# Tuning a minibinder against a bacterial URO-D domain protein

The surface covered by this 94-residue minibinder was largely hydrophobic, with charged residues at its edges. It belonged to a bacterial uroporphyrinogen decarboxylase (URO-D) domain-containing protein, and it took in a proline-rich loop, the helices on either side, a C-terminal strand and a helix near the N-terminus.

Target sequence: MSSSMSSRERVLATLQHQETDRVPINYSANPGIDTRLKAHFGLDPRDSEGLRQRLGVDFREVACRYAGPRLHAELPDRRVDPVWGRRTRWIEHESGGYWDYCDFPLRDADEGAVADWPSPSPDDYDYNQMVAEARRLRELGVAVFYG

Starting binder: SRRVRRLLLLAVVDFGSRFFRQLAEVLADSDSPGAQQLGAFFRRVVEEYEEVRDELERNPDDEEADEEAEEGLERIEARLLDELPRFQIALALD

In silico complex, binder last:
């Protein structure tokens, strides 16, 4: 006899403090770990759903994807968020590293700089794609949440 | 400066009200009761953004109105953080 509990049933039972067949899990990994796991399972590097199925991940996140033009130019030696312009840089230390916020261009900006700061239009987001993906995932029996 | 602060407040209000209005409309068309409830929650968020906009536009040179608007945006953020998981739980129950 295999486990009969779907991911959605497992999440709901857990939220109600009831016994489950196992603890519900979510998945978050940096790109390097994600790549190695997909290679380990023989999965296409773009097969994120296949990896989550092999790992038994119970949750899926959907969000509106920005589908407009890049609003903020790339910079050397740091990351620039293409939509909002937030900047991060890699901080190295003995246990690895992490991305940390740097350069805060609006902190001391004058009125003209703020008015000229590129910002996204809500019209440039793909709301229908988000809903369609949520429907597809719900049909798989996973716990879907909007991000 | 105060003029910069006001520009940022208006930009946040404009984006927020329009973004959540689009979300509310798309979710309202779903056949999922949980998604419809989330959509209704986002419609209330839109109404709160519009109240903040009305205060800013009614009192364009009033520093106290700017402070009230910022407090209004903080209340919207607090509602999103506090109540959104409840609606996502309702969605999961579908």
């Amino acid at each position: 006899m295999s486990s009969s509990m779907s991911s959605r049933e497992r999440v709901l039972a857990t939220l109600q403090h009831q016994e489950t067949d196992r603890v519900p899990i979510n998945y978050s990994a940096n790109p390097g770990i994600d790549t190695r796991l997909k290679a380990h399972f023989g999965l296409d590097p773009r097969d994120s759903e296949g990896l989550r199925q092999r790992l038994g991940v119970d949750f899926r996140e959907v969000a509106c994807r920005y589908a407009g033009p890049r609003l903020h130019a790339e910079l050397p030696d740091r990351r620039v968020d293409p939509v909002w312009g937030r900047r991060t840089r890699w901080i190295e230390h003995e246990s690895g590293g992490y991305w940390d916020y740097c350069d805060f261009p609006l902190r001391d900006a004058d009125e003209g700089a703020v008015a000229d700061w590129p910002s996204p239009s809500p019209d440039d987001y793909d709301y229908n794609q988000m809903v369609a993906e949520a429907r597809r995932l719900r049909e798989l029996g996973v716990a879907v949440f909007y991000g | 400066s105060r003029r910069v602060r006001r520009l940022l407040l208006l930009a946040v209000v404009d984006f927020g009200s329009r973004f959540f209005r689009q979300l509310a409309e798309v979710l309202a068309d779903s056949d999922s009761p949980g998604a419809q409830q989330l959509g209704a929650f986002f419609r209330r968020v839109v109404e709160e953004y519009e109240e903040v906009r009305d205060e800013l536009e009614r009192n364009p040179d009033d520093e106290e109105a700017d402070e009230e608007a910022e407090e209004g945006l903080e209340r919207i953020e607090a509602r999103l953080l506090d109540e959104l998981p409840r609606f996502q739980i309702a969605l999961a129950l579908d």

At the start, the binder's first helix ran from target D110 and E111, across P122, Y125 and Y127, to V131. Its second helix touched target Y146, while the end of its third helix and its tail reached target F145, Y146, R8, L12 and L15.

All structures and effects on binding were computed, not measured. Each round applied substitutions to the best design so far, called the template.

## Round 1: F19->L/L23->F

Both positions lay in the binder's first helix, where F19 packed against target C64, Y125 and Y127, and L23 against Y127 and M130. The mutant's predicted binding was greatly diminished, and the template stayed.

No reliable pose emerged. Shrinking one side chain while enlarging its neighbour may have spoiled the fit around target Y127, though the two effects were not separated.

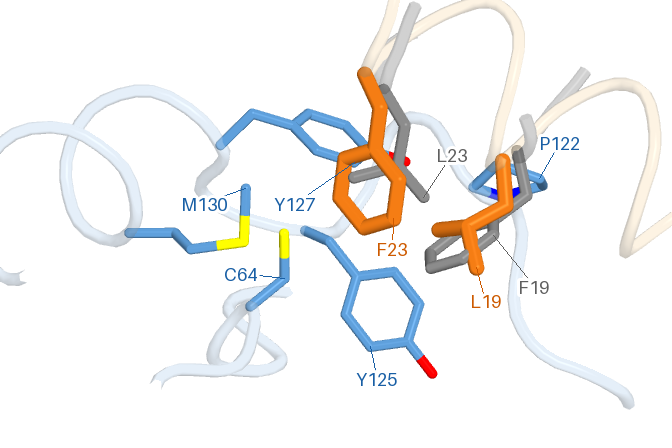
F19->L/L23->F, with old side chains in gray, new ones in orange, and target C64, P122, Y125, Y127 and M130 in blue. Throughout, dashed lines are the polar contacts of just the one model drawn; the discussion ignores those that don't recur across predictions.

## Round 2: R18->M/L27->N/S32->R/L91->F

In the first helix, binder R18 touched target P122 and formed a salt bridge with D123. Binder L27 and tail residue L91 both met target Y146, and loop residue S32 grazed target R138. Modelled binding moved sharply downward, so the set was dropped.

The variant could not be placed with confidence. Plausible causes included removing the salt bridge, putting a polar amide on a hydrophobic patch, and bringing an arginine near target R138.

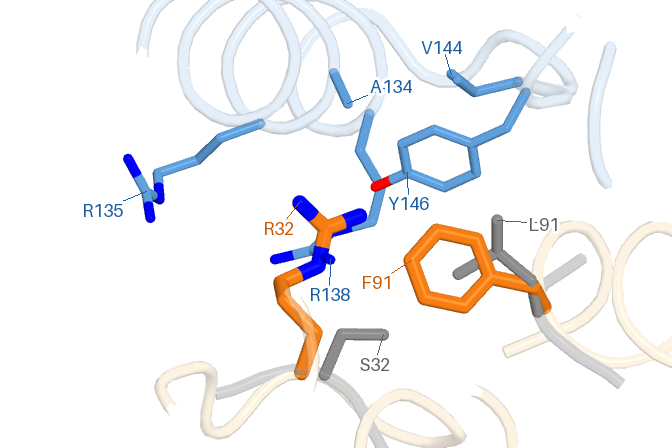
S32->R/L91->F laid onto the earlier design's pose, near target R135, R138, V144 and Y146.

## Round 3: Q88->R/I89->F

Binder Q88, at the end of the third helix, rested on target F145 and hydrogen-bonded to the Y146 backbone. Its neighbour I89 touched target L15. The predicted outcome was a gain, and this variant became the template.

R88 kept the old contacts, packed on target Y146 and added a backbone-to-backbone hydrogen bond with it. F89 met target F59 and F145, and binder A92 gained a backbone bond with target V144. Aromatic packing and strand-like pairing probably secured the tail, but neither substitution could be credited alone.

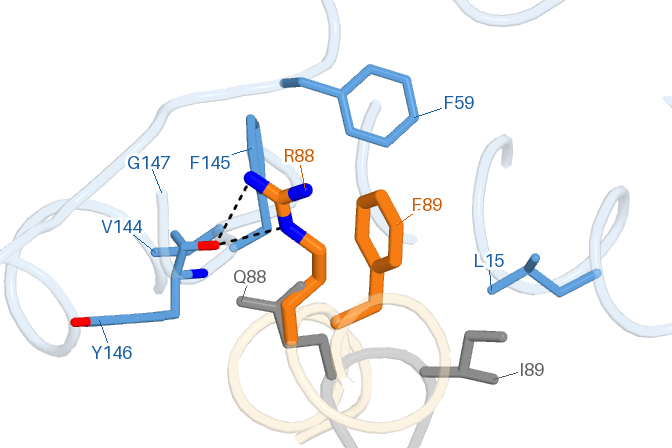
Q88->R/I89->F beside target L15, F59, V144, F145 and Y146.

## Round 4: Q22->I/L93->I

First-helix Q22 hydrogen-bonded to target D123 and lay against Y127, while L93 in the tail touched target L12 and L15. As for this pair, the binder was predicted to hold the target more loosely, and the template stood.

I22 packed on target P122 and Y127 but had no polar side chain to offer D123, and I93 made no lasting contact. Either the missing hydrogen bond or the lost tail packing could have been responsible.

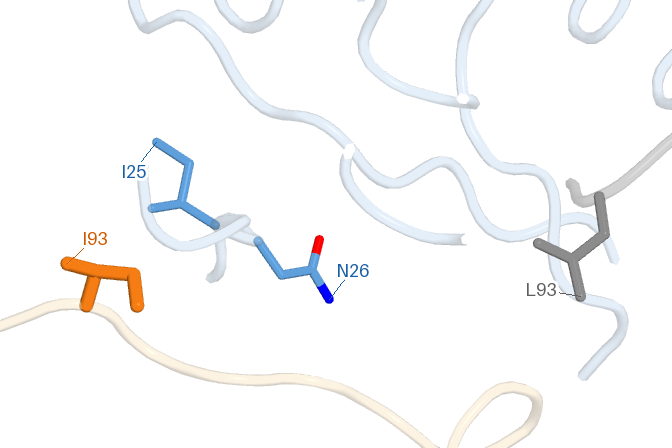
L93->I, with the old binder laid onto the new pose, near target I25 and N26.

## Round 5: Q22->E/L27->E/F42->L/A92->D

Binder Q22 bonded to target D123, L27 touched target M130, and second-helix F42 met target Y146. In the tail, A92 lay on target A143 and paired with the V144 backbone. Taken together, the substitutions worsened predicted binding severely and were discarded.

There was no dependable pose to inspect. The three new carboxylates were likely suspects, since one would have faced acidic target D123 and two would have had to shed water against nonpolar surface.

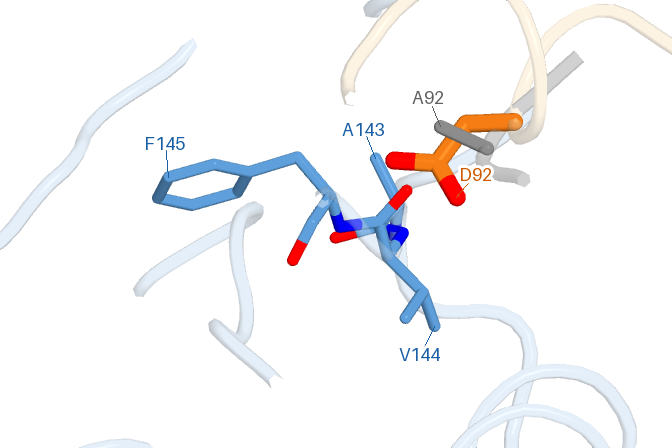
A92->D laid onto the earlier design's pose, beside target A143, V144 and F145.

## Round 6: R3->Y/L23->A/R88->M/D94->R

Binder R3 formed a salt bridge with target E111, and L23 touched target Y127, M130 and Y146. R88 packed on target F145 and Y146 and bonded to the latter's backbone, while terminal D94 brushed target R8 and R138. This set seemed to diminish computed affinity greatly and was not kept.

Y3 still touched target E111 without the salt bridge, and A23 reached only target Y127. M88 packed on target V144 and F145 but lost the bonds to Y146, and R94 made a backbone hydrogen bond to target R138. Binder A92 also lost its pairing with target V144, and L38 left target Y146. Losing hold of the strand probably accounted for much of the damage.

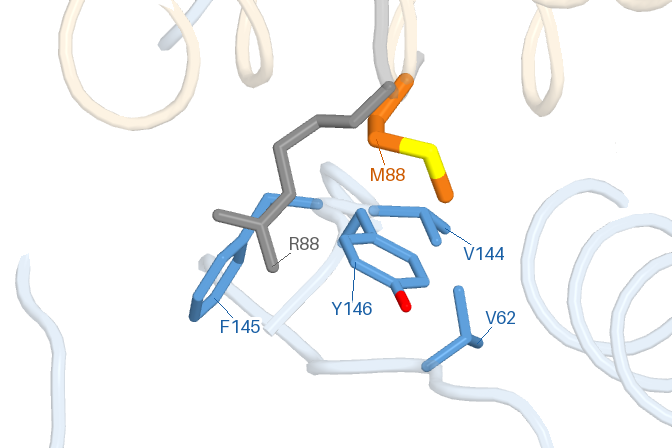
R88->M, with the old binder laid onto the new pose, among target V62, V144, F145 and Y146.

## Round 7: L7->N/F19->V/F42->R/F89->E

Binder L7, early in the first helix, touched target E111. Of the three phenylalanines, F19 covered target C64, P122, Y125 and Y127, F42 met target Y146, and F89 met target F59 and F145. The mutant's modelled binding was much diminished, leaving the template unchanged.

No convincing complex formed. Replacing three interface rings, two of them with charged groups, presumably removed too much hydrophobic packing at once.

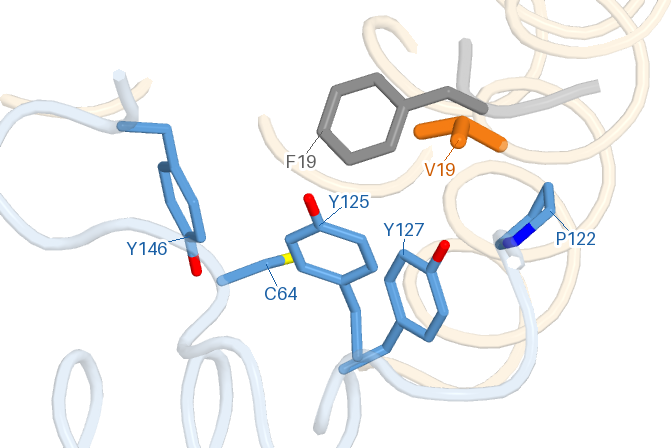
F19->V with target C64, P122, Y125, Y127 and Y146.

## Round 8: V26->A/S30->L

Late in the first helix, binder V26 touched target Y127 and V131. S30, in the following loop, had no steady partner. Predicted binding moved upward, and both substitutions entered the template.

A26 retained target Y127, while L30 spread over target V131, A134 and R135. The backbone of binder D29 also gained a hydrogen bond to target R135. Leucine likely extended the hydrophobic interface, and the smaller alanine may have let the helix end settle closer.

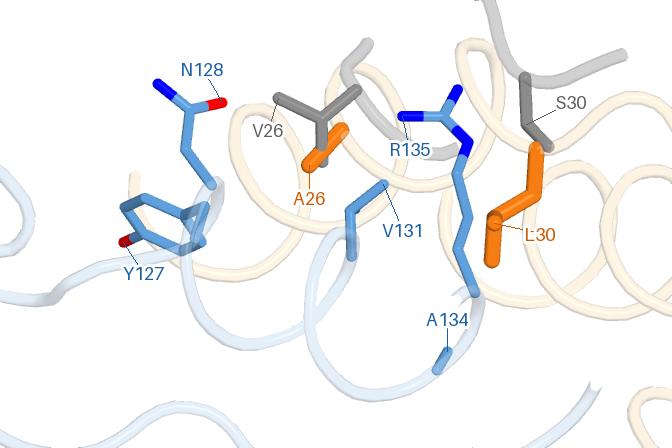
V26->A/S30->L against target Y127, N128, V131, A134 and R135.

## Round 9: L7->I/D29->N

Binder L7 leaned on target E111, and D29, at the end of the first helix, bonded to target R135 through its backbone. Against the template, the computed outcome was a wash, and neither was carried forward.

I7 touched target V114 as well as E111, to no evident benefit. N29 kept the bond to target R135, as was reasonable for a contact made by the main chain.

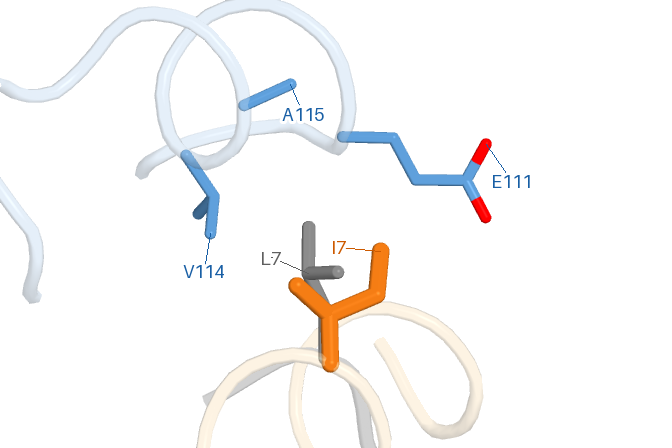
L7->I near target E111, V114 and A115.

## Round 10: R3->D/L27->F

At opposite ends of the first helix, binder R3 touched target E111 and L27 touched target M130. With this pair, the binder was expected to bind about as well as the template, which was retained.

D3 placed a like charge close to target E111. F27 reached both target M130 and Y146, but binder F19 lost target C64 and A26 lost target Y127. Either these changes offset one another or each mattered little.

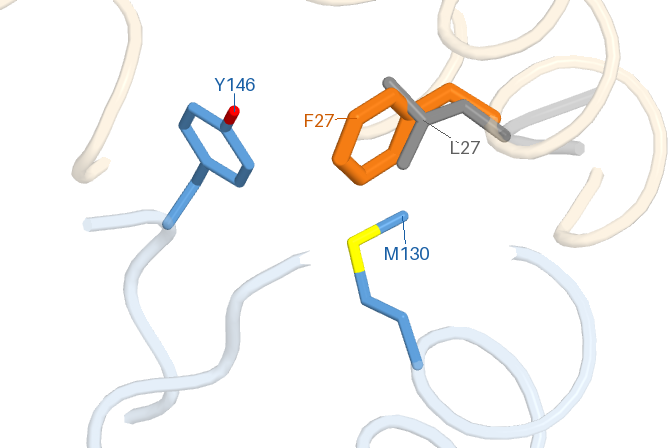
L27->F beside target M130 and Y146.

## Round 11: L7->F/L93->Y

Binder L7 sat against target E111, and L93 in the tail against target L12. Considered together, the two aromatics tended to leave predicted binding alone, so the template stayed.

F7 shifted to target V114 and A115. Y93 kept target L12 and made a backbone bond to R138. Binder D94 gained a salt bridge with target R8, while V4 lost target D110. The extra contacts at the binder's ends apparently added little overall.

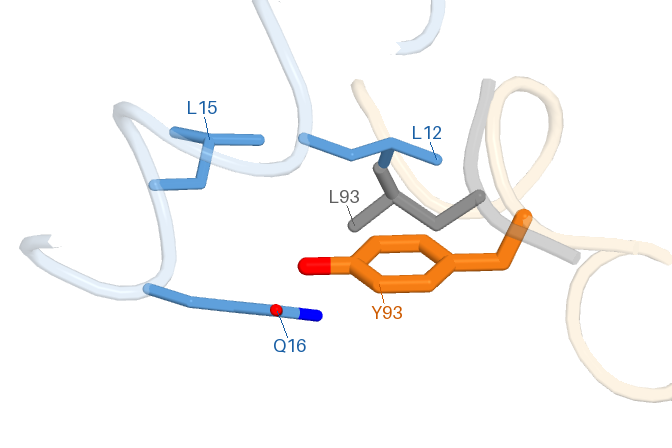
L93->Y near target L12, L15 and Q16.

## Round 12: F15->Q/F42->M

In the middle of the first helix, binder F15 nestled among target W84, P120, P122 and Y125. F42 packed on target Y146. The pair seemed to cut modelled affinity drastically and was rejected.

No trustworthy pose remained. Tryptophan, tyrosine and proline rings make good partners for phenylalanine, so polar glutamine was probably a poor replacement, although losing the ring at position 42 may also have contributed.

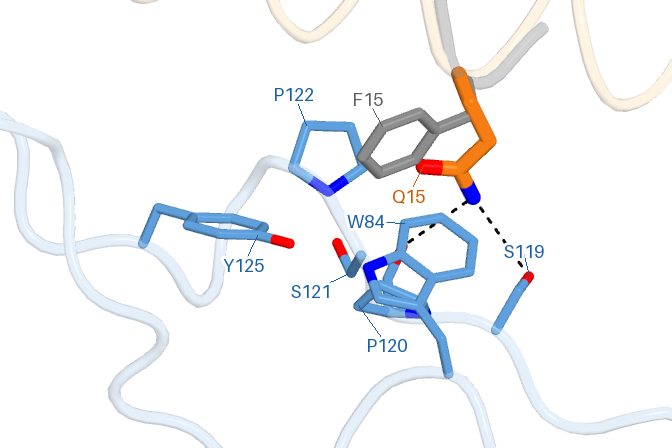
F15->Q among target W84, P120, P122 and Y125.

## Round 13: L23->A/D29->Q/A90->L/L91->E

Binder L23 touched target Y127, M130 and Y146, and the D29 backbone bonded to target R135. In the tail, A90 had no stable contact and L91 lay on target V144. The predicted result was a gain, and all four joined the template.

L90 now packed on target V144 and paired with its backbone, while E91 formed salt bridges with target R8 and R138. Q29 kept its backbone bond and added target V131, and A23 touched only target Y127. Binder F89 gained target V11 and L12. Binder R88 traded its packing on target F145 and Y146 for a salt bridge with E61, and binder L84 left target Y146.

The tail appeared to have found a better match, with leucine on the strand and glutamate between two arginines. Since L23->A had also appeared in round 6, that earlier loss had not meant alanine was intolerable there.

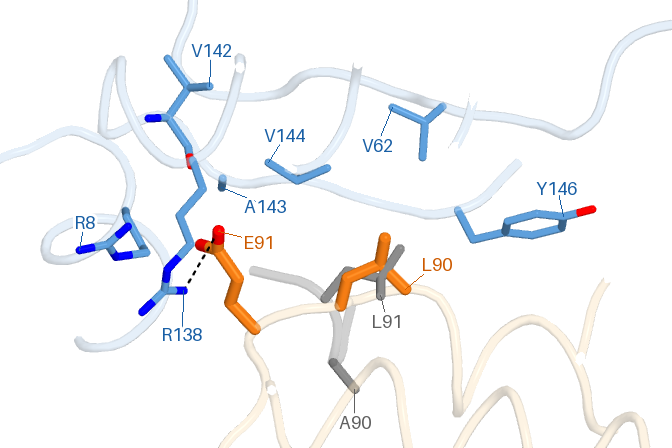
A90->L/L91->E with target R8, R138, A143, V144 and Y146.

## Round 14: L7->R/L84->F

Binder L7 touched target E111, while third-helix L84 no longer had a steady contact. The mutant's predicted binding was preserved, and the template was kept.

R7 packed on target A115 and formed no salt bridge with E111. F84 reached target Y146, and the contacts did not explain why that brought no benefit.

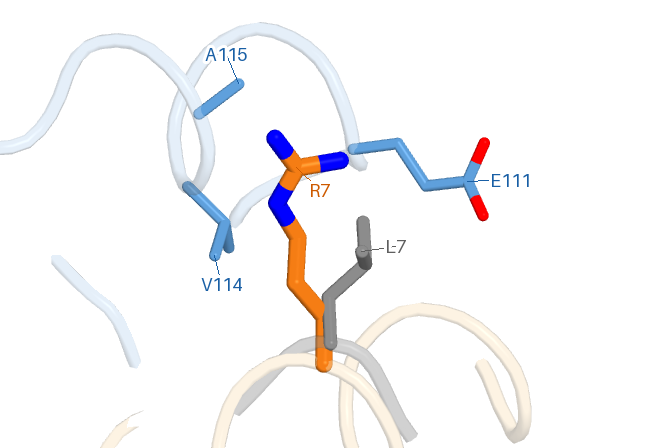
L7->R near target E111, V114 and A115.

## Round 15: V12->A/F19->L

In the first helix, binder V12 had no regular target partner, and F19 packed on target C64, Y125 and Y127. Modelled binding moved neither clearly up nor down, so the template stood.

L19 lost target C64 but kept both tyrosines, which was apparently enough. This pointed to L23->F, or the combination, as the trouble in round 1, though the template had changed since then.

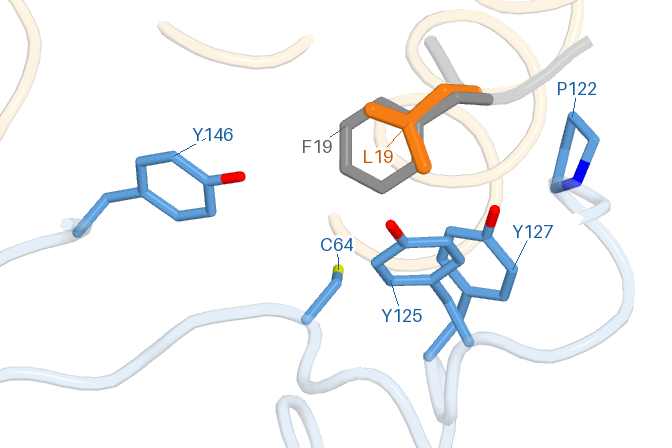
F19->L with target C64, P122, Y125, Y127 and Y146.

## The best design

The round 13 design was best overall, with a confidently modelled interface and far better predicted binding than the start. It carried L23->A/V26->A/D29->Q/S30->L/Q88->R/I89->F/A90->L/L91->E.

Final binder: SRRVRRLLLLAVVDFGSRFFRQAAEALAQLDSPGAQQLGAFFRRVVEEYEEVRDELERNPDDEEADEEAEEGLERIEARLLDELPRFRFLEALD

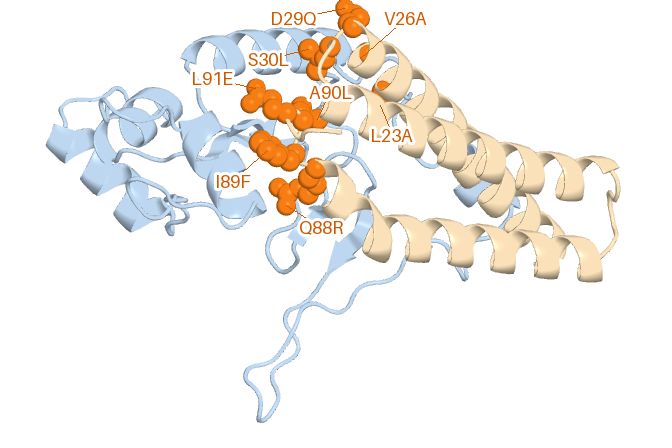
The whole final complex, with the target in pale blue, the binder in pale orange, and side chains that differ from the start as orange spheres.

## What this target wanted from a binder

The predictions favored a hydrophobic helix face along the target's proline-rich loop and the helix after it. On the binder, that meant phenylalanine at 15, phenylalanine or leucine at 19 and 27, and leucine at 30, with alanine sufficient at 23 and 26. Binder R18 and Q22 supplied polar partners for target D123, and F42 covered target Y146.

They also favored a tail paired with the backbone of target V144 and Y146. The best arrangement had arginine at 88 near target E61, an aromatic at 89, leucine at 90, and an acid at 91 between target R8 and R138. Binder position 7 accepted varied side chains without a predicted gain.

The predictions disfavored sets that put polar or charged groups at binder positions 15, 27, 42 or 89, removed the partners of target D123, or broke the strand pairing. A bulky ring at 23 was also suspect. Because every round changed several residues, these preferences remained inferences from combinations.